# Minibinder design against DNA ligase from an Erysipelotrichaceae bacterium

The target is DNA ligase from an Erysipelotrichaceae bacterium, possibly a single domain of the enzyme.

Target sequence: MNLDGWQAKSIDNLLSAIESSKNNSMERLLFGLGIKEVGEKMAKILSKKFLNLDSLAKATMEDLLEISDVGPVVAESIFNWFRSEKNINTINTLRELGLNFIYKGQVSSAANSYFSGKTIVLTGTLTSMGRKEASELLENLGGKVTGSVSRSTDIVLAGSDAGSKLDKARELGIEVMDETTFLSLIK

Starting minibinder sequence: SSFENRLEVILILLRIKFGEPPKTEEERRARRETVEEIAKALRASGLEDDKRLAEELLKWVDSQ

Backbone model:
Amino acid sequence: MNLDGWQAKSIDNLLSAIESSKNNSMERLLFGLGIKEVGEKMAKILSKKFLNLDSLAKATMEDLLEISDVGPVVAESIFNWFRSEKNINTINTLRELGLNFIYKGQVSSAANSYFSGKTIVLTGTLTSMGRKEASELLENLGGKVTGSVSRSTDIVLAGSDAGSKLDKARELGIEVMDETTFLSLIK
Amino acid sequence: SSFENRLEVILILLRIKFGEPPKTEEERRARRETVEEIAKALRASGLEDDKRLAEELLKWVDSQ
């Protein structure tokens, strides 16, 4: 048994029941912790700001108070929660169970404004990420990723060796975005 | 205590899985079925603490 006081049978059954929850975005975990004053909306705000639970755990009162929706009562609740030995032990147990501590949603409202409601075609090879990763990011930003360039296509995101899809985009007058511009928008 | 820590961790995991309290009777029933499966597996171990955990989890889900 890998955890103090836990039996192997009990751990296996629990992990089976929660398997899908282990990969949820940080704000789900943060809400599940039950920190006083930290409901679902606040958990999302904190997750977008800090991007991972360990960063939030290290936050000072000053760091927390800089957030416009966080007042002294909420900041103190968060600050004290992560400094309690009991809660530190709980977090360590969750880490050993393999839960995700990282925010998986979009972090840029500028990128969301740019891509939301758009139909995008990926072409060529990106150096910064794979095609699946790029598609998921664009969909999280509100875009629709398709495989073929058509008159309904709003943007062609072109990596190296882009080929015939880039030619068709130019023929149809569709915006072509290079990887550098894409990366600057999602930062 | 070890019991209290284990109970708290399991409740956190269930809150992560379920999210907000249930809004429909169908959702409530589905969540209860999930907790019943966990409780059954816990009781099958034969350990007194696991039986106590199973009872607490069922109380919790019924209180949602």

All structures and outcomes described here come from computation, and none has been measured by experiment.

## Candidate 1: Asn5→His

Adding Asn5→His to the binder should make binding tighter. Position 5 lies in the binder's first helix, where asparagine only grazes the target's Thr90 and Thr93. Histidine forms hydrogen bonds with target Asn89 and Thr93 and also rests against Asn89. Its ring reaches farther than the asparagine amide and can both donate and accept hydrogen bonds, which probably suits this polar stretch of target helix. The change is kept, and this candidate becomes the working design.

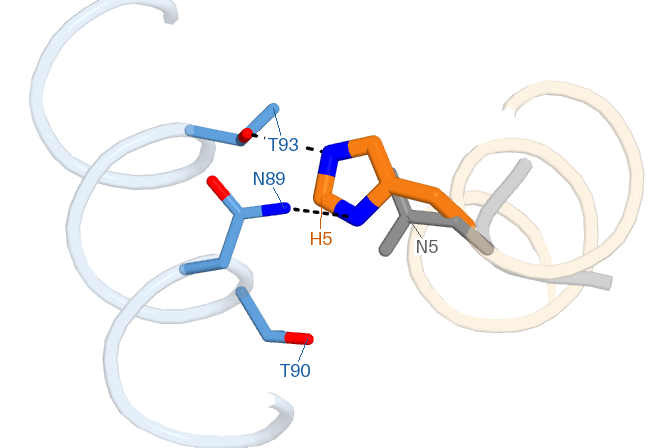
Asn5→His beside target Asn89, Thr90 and Thr93, with the old side chain in gray, the new one in orange and the target's residues in blue. Here and below, any dashes link polar atoms that lie close in one sampled model; the text goes by what most predictions agree on, which may be fewer bonds.

## Candidate 2: Leu13→Pro

The predicted outcome of Leu13→Pro is a large loss of binding to the target. Leu13, in the middle of the first helix, nestles among the target's Ile18, Leu94 and Leu99. With proline, the binder can no longer be placed on the target with confidence. Proline gives up leucine's reach into this hydrophobic cluster and lacks the backbone NH that a helix needs, so lost contact and a distorted helix could both contribute. Leu13 stays.

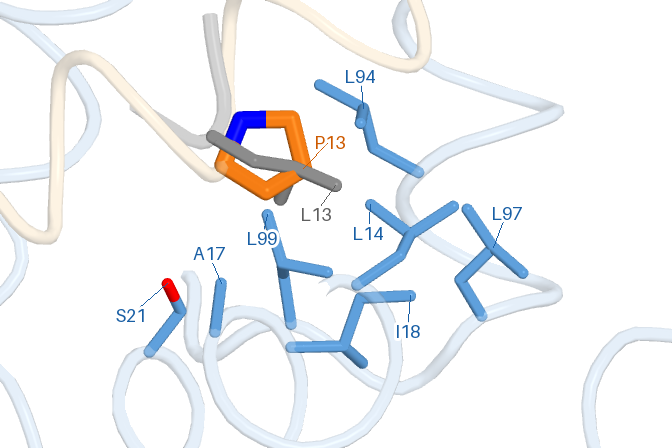
Leu13→Pro and the surrounding target residues, including Ile18, Leu94 and Leu99.

## Candidate 3: Val9→His

Upon Val9→His, the complex with the target is predicted to form far less readily. Val9 sits one helical turn before binder Leu13 and lies against the target's Trp6 and Thr93. The histidine version yields no reliable bound structure. A plausible reading is that this site wants a nonpolar, aliphatic side chain and cannot accommodate a broad ring with polar nitrogens. The working design keeps valine.

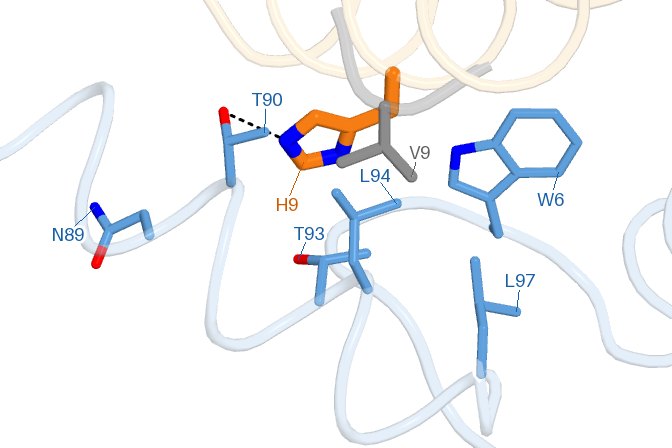
Val9→His near target Trp6, Thr90, Thr93 and Leu94.

## Candidate 4: Ile16→Ser

Adding Ile16→Ser to the binder should strengthen binding. Near the end of the first helix, Ile16 leans on the target's Leu29, while its backbone forms a hydrogen bond with target Arg28. Serine gives up the Leu29 contact, keeps the backbone bond and adds one from its hydroxyl to the backbone of Arg28.

Contacts shift elsewhere too. Binder His5 settles against target Thr90, binder Glu8 forms a salt bridge with target Lys86, and binder Ile12 meets target Gly32, while binder Lys17 loses its hold on target Ala17. The smaller side chain may let the helix seat itself better, so the benefit need not come from the new hydrogen bond alone. Ser16 joins His5 in the working design.

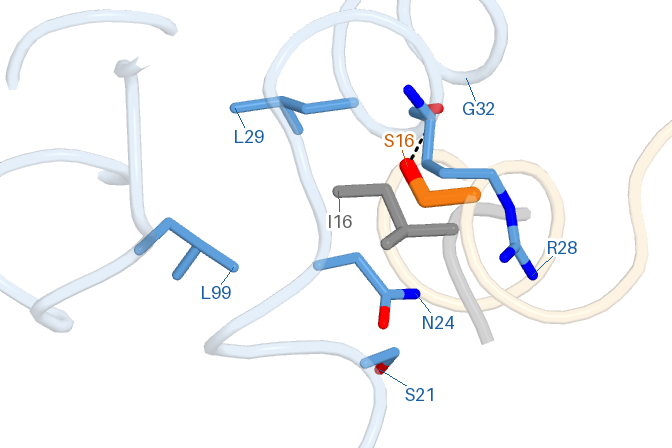
Ile16→Ser beside target Arg28, Leu29 and Gly32.

## Candidate 5: Ser45→Thr

The computed outcome of Ser45→Thr is no real change in binding. Ser45, in the binder's second helix, brushes the target's Ser10 and Asn13. Threonine, larger by a methyl group, makes firmer contact with Ser10, but the backbone of binder Ala41 loses a hydrogen bond to target Asn13. These small effects may offset each other, and the change is not adopted.

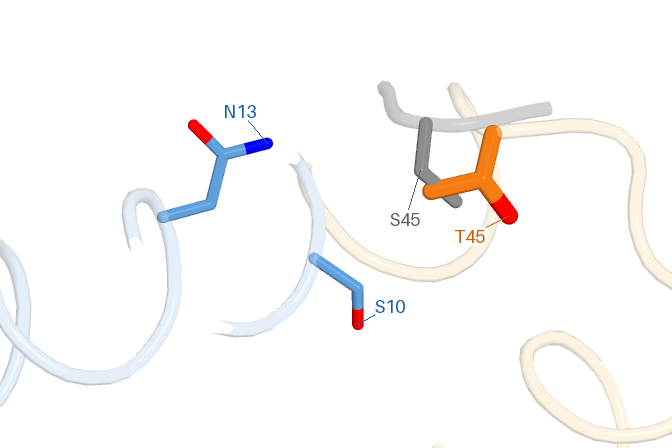
Ser45→Thr next to target Ser10 and Asn13.

## Candidate 6: Glu8→Gln + Lys17→Met

Upon Glu8→Gln + Lys17→Met, the complex is expected to form about as readily as before. Both changes remove a charge from the first helix. Gln8 loses the salt bridge to target Lys86 and only skims that residue and its neighbors Asn87 and Thr90. Met17 trades lysine's hydrogen bond to target Ser20 for nonpolar contact with target Ile18, while still touching target Ser21 and keeping the backbone bond to target Arg28.

Neither the salt bridge nor the Ser20 bond appears essential, although a gain at one position could be masking a loss at the other. The working design retains Glu8 and Lys17.

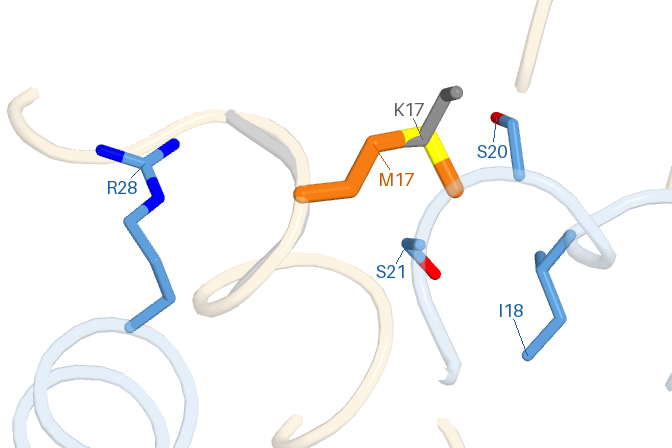
Lys17→Met among target Ile18, Ser20, Ser21 and Arg28.

## Candidate 7: Glu8→Asp + Leu47→Gln

Adding Glu8→Asp + Leu47→Gln to the binder should leave binding much the same. Aspartate is shorter than glutamate but still forms the salt bridge with target Lys86. Leu47, in the loop after the second helix, rests on the target's Gln7, and glutamine in its place makes only a glancing contact. With the charge pair preserved, the result suggests that the loop contact is worth little. Neither change is carried forward.

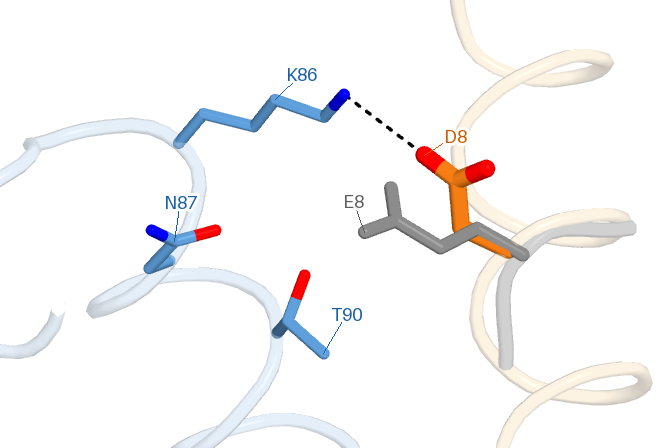
Glu8→Asp near target Lys86, Asn87 and Thr90.

## Candidate 8: Val9→Asn + Glu20→Gln

The modelled outcome of Val9→Asn + Glu20→Gln is a large loss of binding. In the working design, Val9 contacts the target's Trp6 and Thr93. Glu20, in the loop after the first helix, lies against target Phe31 and Glu40 and forms a backbone hydrogen bond with Glu40, despite their like charges. With both changes, no dependable binding arrangement emerges.

Glutamine would be expected to ease the repulsion at position 20, whereas asparagine puts a polar amide where histidine has already fared badly. Position 9 is therefore the likelier cause, though the pair does not separate the two effects. Both changes are dropped.

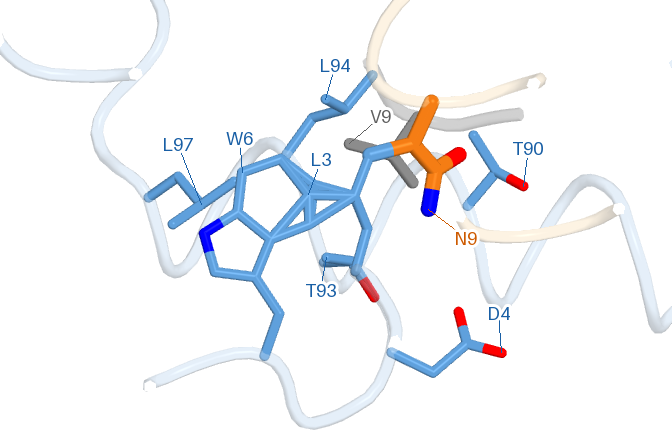
Val9→Asn with target Trp6, Thr90, Thr93 and Leu94 nearby.

## Candidate 9: Val9→Ile

Upon Val9→Ile, the complex is predicted to form about as readily as it does with valine. Isoleucine keeps the contacts with target Trp6 and Thr93 and extends to target Thr90 and Leu94, while binder His5 loses touch with Thr90. Like valine, it is nonpolar and branched close to the backbone, which probably explains why it fits where histidine does not. The extra reach brings no clear benefit, so valine remains.

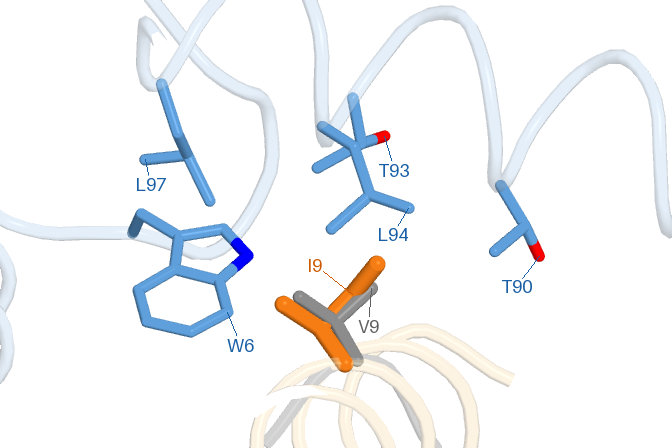
Val9→Ile among target Trp6, Thr90, Thr93 and Leu94.

## Candidate 10: Val9→Ala

Adding Val9→Ala to the binder should make binding much weaker. Alanine loses valine's contacts with target Trp6 and Thr93 and comes only faintly into contact with target Leu97. The neighboring turns of the helix loosen as well: binder His5 no longer rests on target Asn89 and Thr90, and binder Arg6 no longer rests on target Gly5.

Being nonpolar is evidently not enough. Together, the variants at position 9 suggest that it needs an aliphatic side chain large enough to fill the space and steady this end of the helix. The change is discarded.

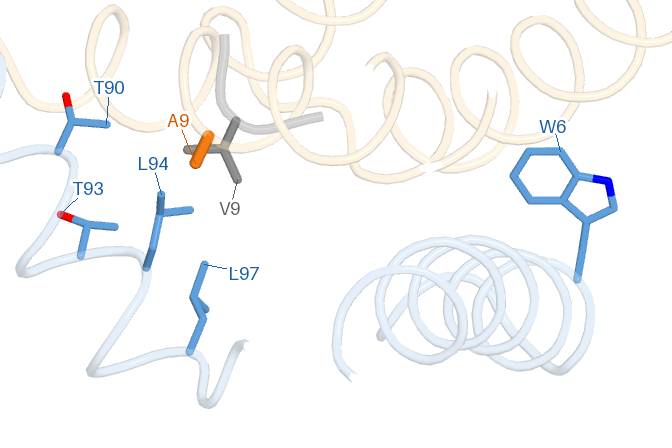
Val9→Ala near target Trp6, Thr93 and Leu97.

## Candidate 11: Gly19→Ile

The predicted outcome of Gly19→Ile is a loss of binding to the target. Gly19, in the loop after the first helix, makes only slight contact with the target's Phe31 and Glu40. Isoleucine presses against both and reaches target Arg28 as well. However, binder Glu20 loses its backbone hydrogen bond and close contact with Glu40, and the salt bridge between binder Glu8 and target Lys86 disappears.

Glycine allows backbone angles that a branched residue cannot easily adopt, so isoleucine may reshape the loop and nudge the binder out of position. Its own new contacts do not appear to repay that cost. Gly19 stays.

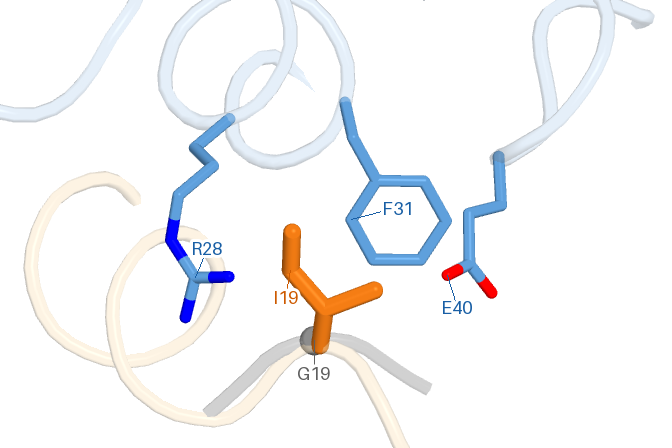
Gly19→Ile beside target Arg28, Phe31 and Glu40.

## Candidate 12: Leu47→Tyr

Upon Leu47→Tyr, the complex should form about as readily as before. Tyrosine lies against the target's Gln7 just as leucine does, and its ring and hydroxyl find no new partner. Along with the earlier glutamine variant, this suggests that the loop position is peripheral and indifferent to quite different side chains. The working design is unchanged.

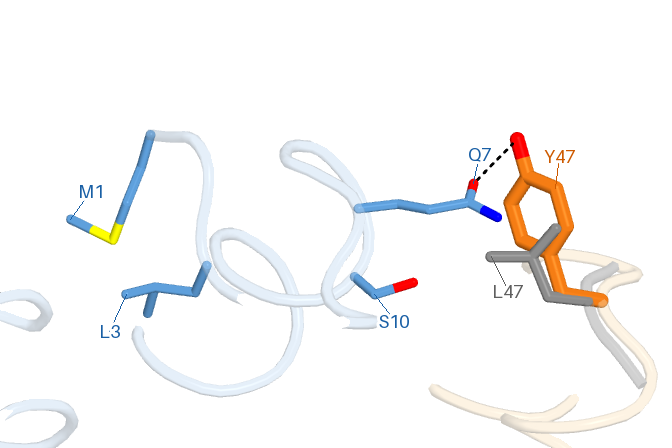
Leu47→Tyr near target Met1, Leu3, Gln7 and Ser10.

## Candidate 13: Arg6→Lys + Ala41→Leu

Adding Arg6→Lys + Ala41→Leu to the binder should make no real difference to binding. In the first helix, lysine does what arginine did, forming a hydrogen bond with the backbone of target Gly5 and lying along Gly5 and Trp6. In the second helix, Leu41 keeps alanine's contact with target Asn13 but loses the backbone hydrogen bond to it.

Elsewhere, binder Leu14 gains contact with target Ile18. Binder His5 and Leu47 draw away from target Thr90 and Gln7, respectively, and binder Asp50 loses its hydrogen bond to target Ser10. That these losses have so little net effect suggests they are minor contacts. Neither change is kept.

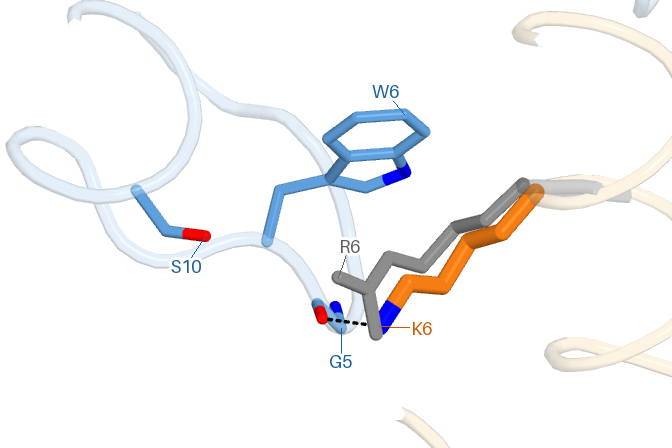
Arg6→Lys beside target Gly5, Trp6 and Ser10.

## Candidate 14: Ile10→Arg

The computed outcome of Ile10→Arg is a large loss of binding. Ile10, in the first helix, sits against the target's Leu14. Once arginine replaces it, the modelling finds no convincing position for the binder on the target. The likely difficulty is placing a charged group against a hydrophobic surface, where it would shed water without adequate compensation. The change is rejected.

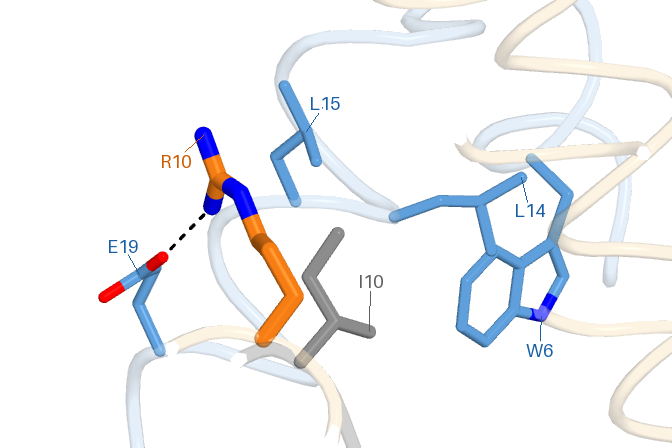
Ile10→Arg near target Trp6, Leu14, Leu15 and Glu19.

## Candidate 15: Ile12→Pro + Lys17→Arg

Upon Ile12→Pro + Lys17→Arg, the complex is predicted to form far less readily. Ile12 contacts the target's Gly32, Leu33 and Leu94, while Lys17 engages target Ser20, Ser21 and Arg28. The candidate has no trustworthy bound structure in which to follow these contacts.

Arginine keeps the charge at position 17, which has also accepted methionine as part of a pair. Proline removes a well-seated hydrophobic side chain and interrupts the first helix, as at position 13. It is the more probable cause, though neither change is tested alone. Both are set aside.

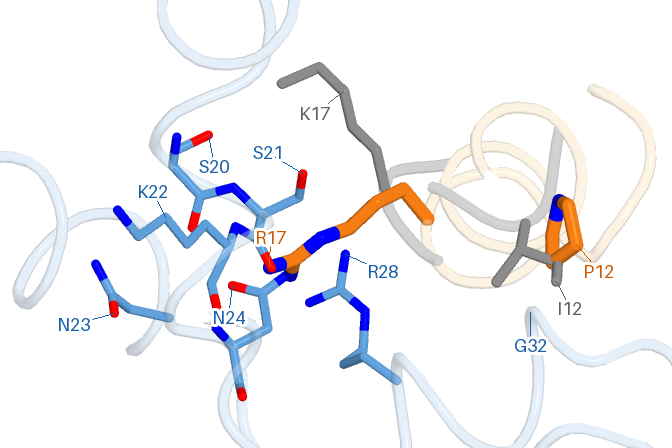
Ile12→Pro + Lys17→Arg laid onto the earlier design's bound position, near target Ser20, Ser21, Arg28 and Gly32.

## Candidate 16: Ile10→Trp + Ala41→Gly

Adding Ile10→Trp + Ala41→Gly to the binder should make binding tighter. Tryptophan rests on the target's Leu14, as isoleucine does. Gly41 gives up alanine's contact and backbone hydrogen bond with target Asn13 and has no lasting partner on the target. Binder Arg6 also loses its hold on target Gly5, and binder Ile38 its contact with target Ile18.

These contacts do not explain the improvement. The broad indole ring may cover the hydrophobic surface more fully, which would be consistent with the poor result for arginine, and glycine may make room for an adjustment between the helices. Neither change can be credited alone, and both enter the working design.

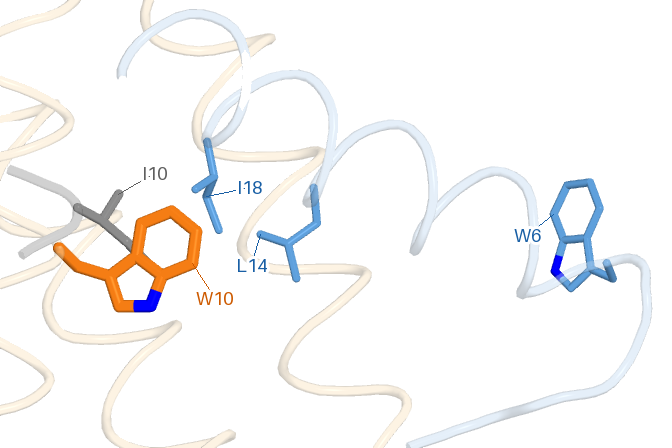
Ile10→Trp among target Trp6, Leu14 and Ile18.

## Candidate 17: Gly46→Met

The expected outcome of Gly46→Met is no real change in binding. Position 46 lies in the loop after the second helix, and neither glycine nor methionine makes sustained contact with the target. The added side chain apparently has nothing to engage, so glycine is retained.

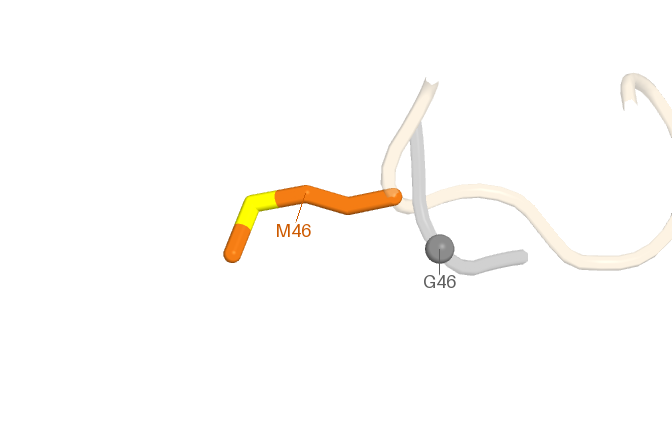
Gly46→Met, with no target residue close enough to be drawn.

## The resulting design

The best design overall is candidate 16, which carries Asn5→His + Ile10→Trp + Ile16→Ser + Ala41→Gly. It is predicted to bind far better than the starting minibinder, and its interface is modelled with confidence.

Final sequence: SSFEHRLEVWLILLRSKFGEPPKTEEERRARRETVEEIAKGLRASGLEDDKRLAEELLKWVDSQ

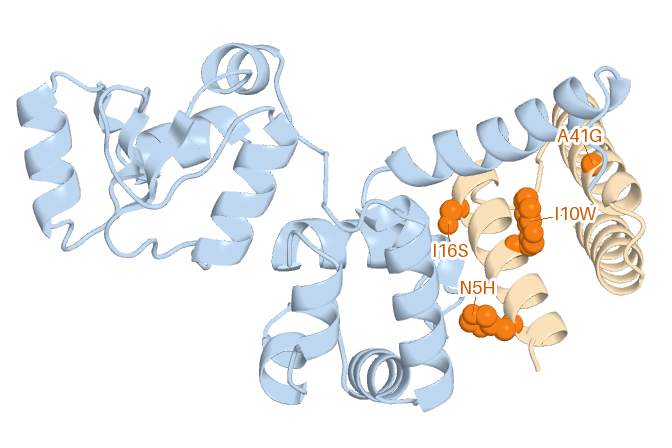
The whole final complex, with the target in pale blue, the binder in pale orange and the side chains that differ from the start as orange spheres.

## What this target wants from a binder

The predictions favor an unbroken first helix with a hydrophobic face formed by binder positions 9, 10, 12 and 13. Position 9, against target Thr93, does best with valine or isoleucine. Position 10 favors a hydrophobic side chain over target Leu14, with tryptophan paired with binder Gly41 the best combination tried. Binder Ile12 covers target Gly32, Leu33 and Leu94, and binder Leu13 covers target Ile18 and Leu99.

On either side of that face, the predictions favor polar groups that reach hydrogen-bond partners: histidine at position 5 for target Thr93, and a small serine at position 16 for the backbone of target Arg28. Binder Arg15 bonds to the backbone of target Gly32, and binder Ile38 rests on target Ala17, but neither is tested by a change. Binder positions 6, 8, 17 and 45 to 47 appear tolerant and show no gain from the changes tried, some of them only in pairs.

The changes to avoid, by these predictions, are proline within the first helix, a polar or undersized residue at position 9, a charged one such as arginine at position 10, and a bulky, branched replacement for Gly19.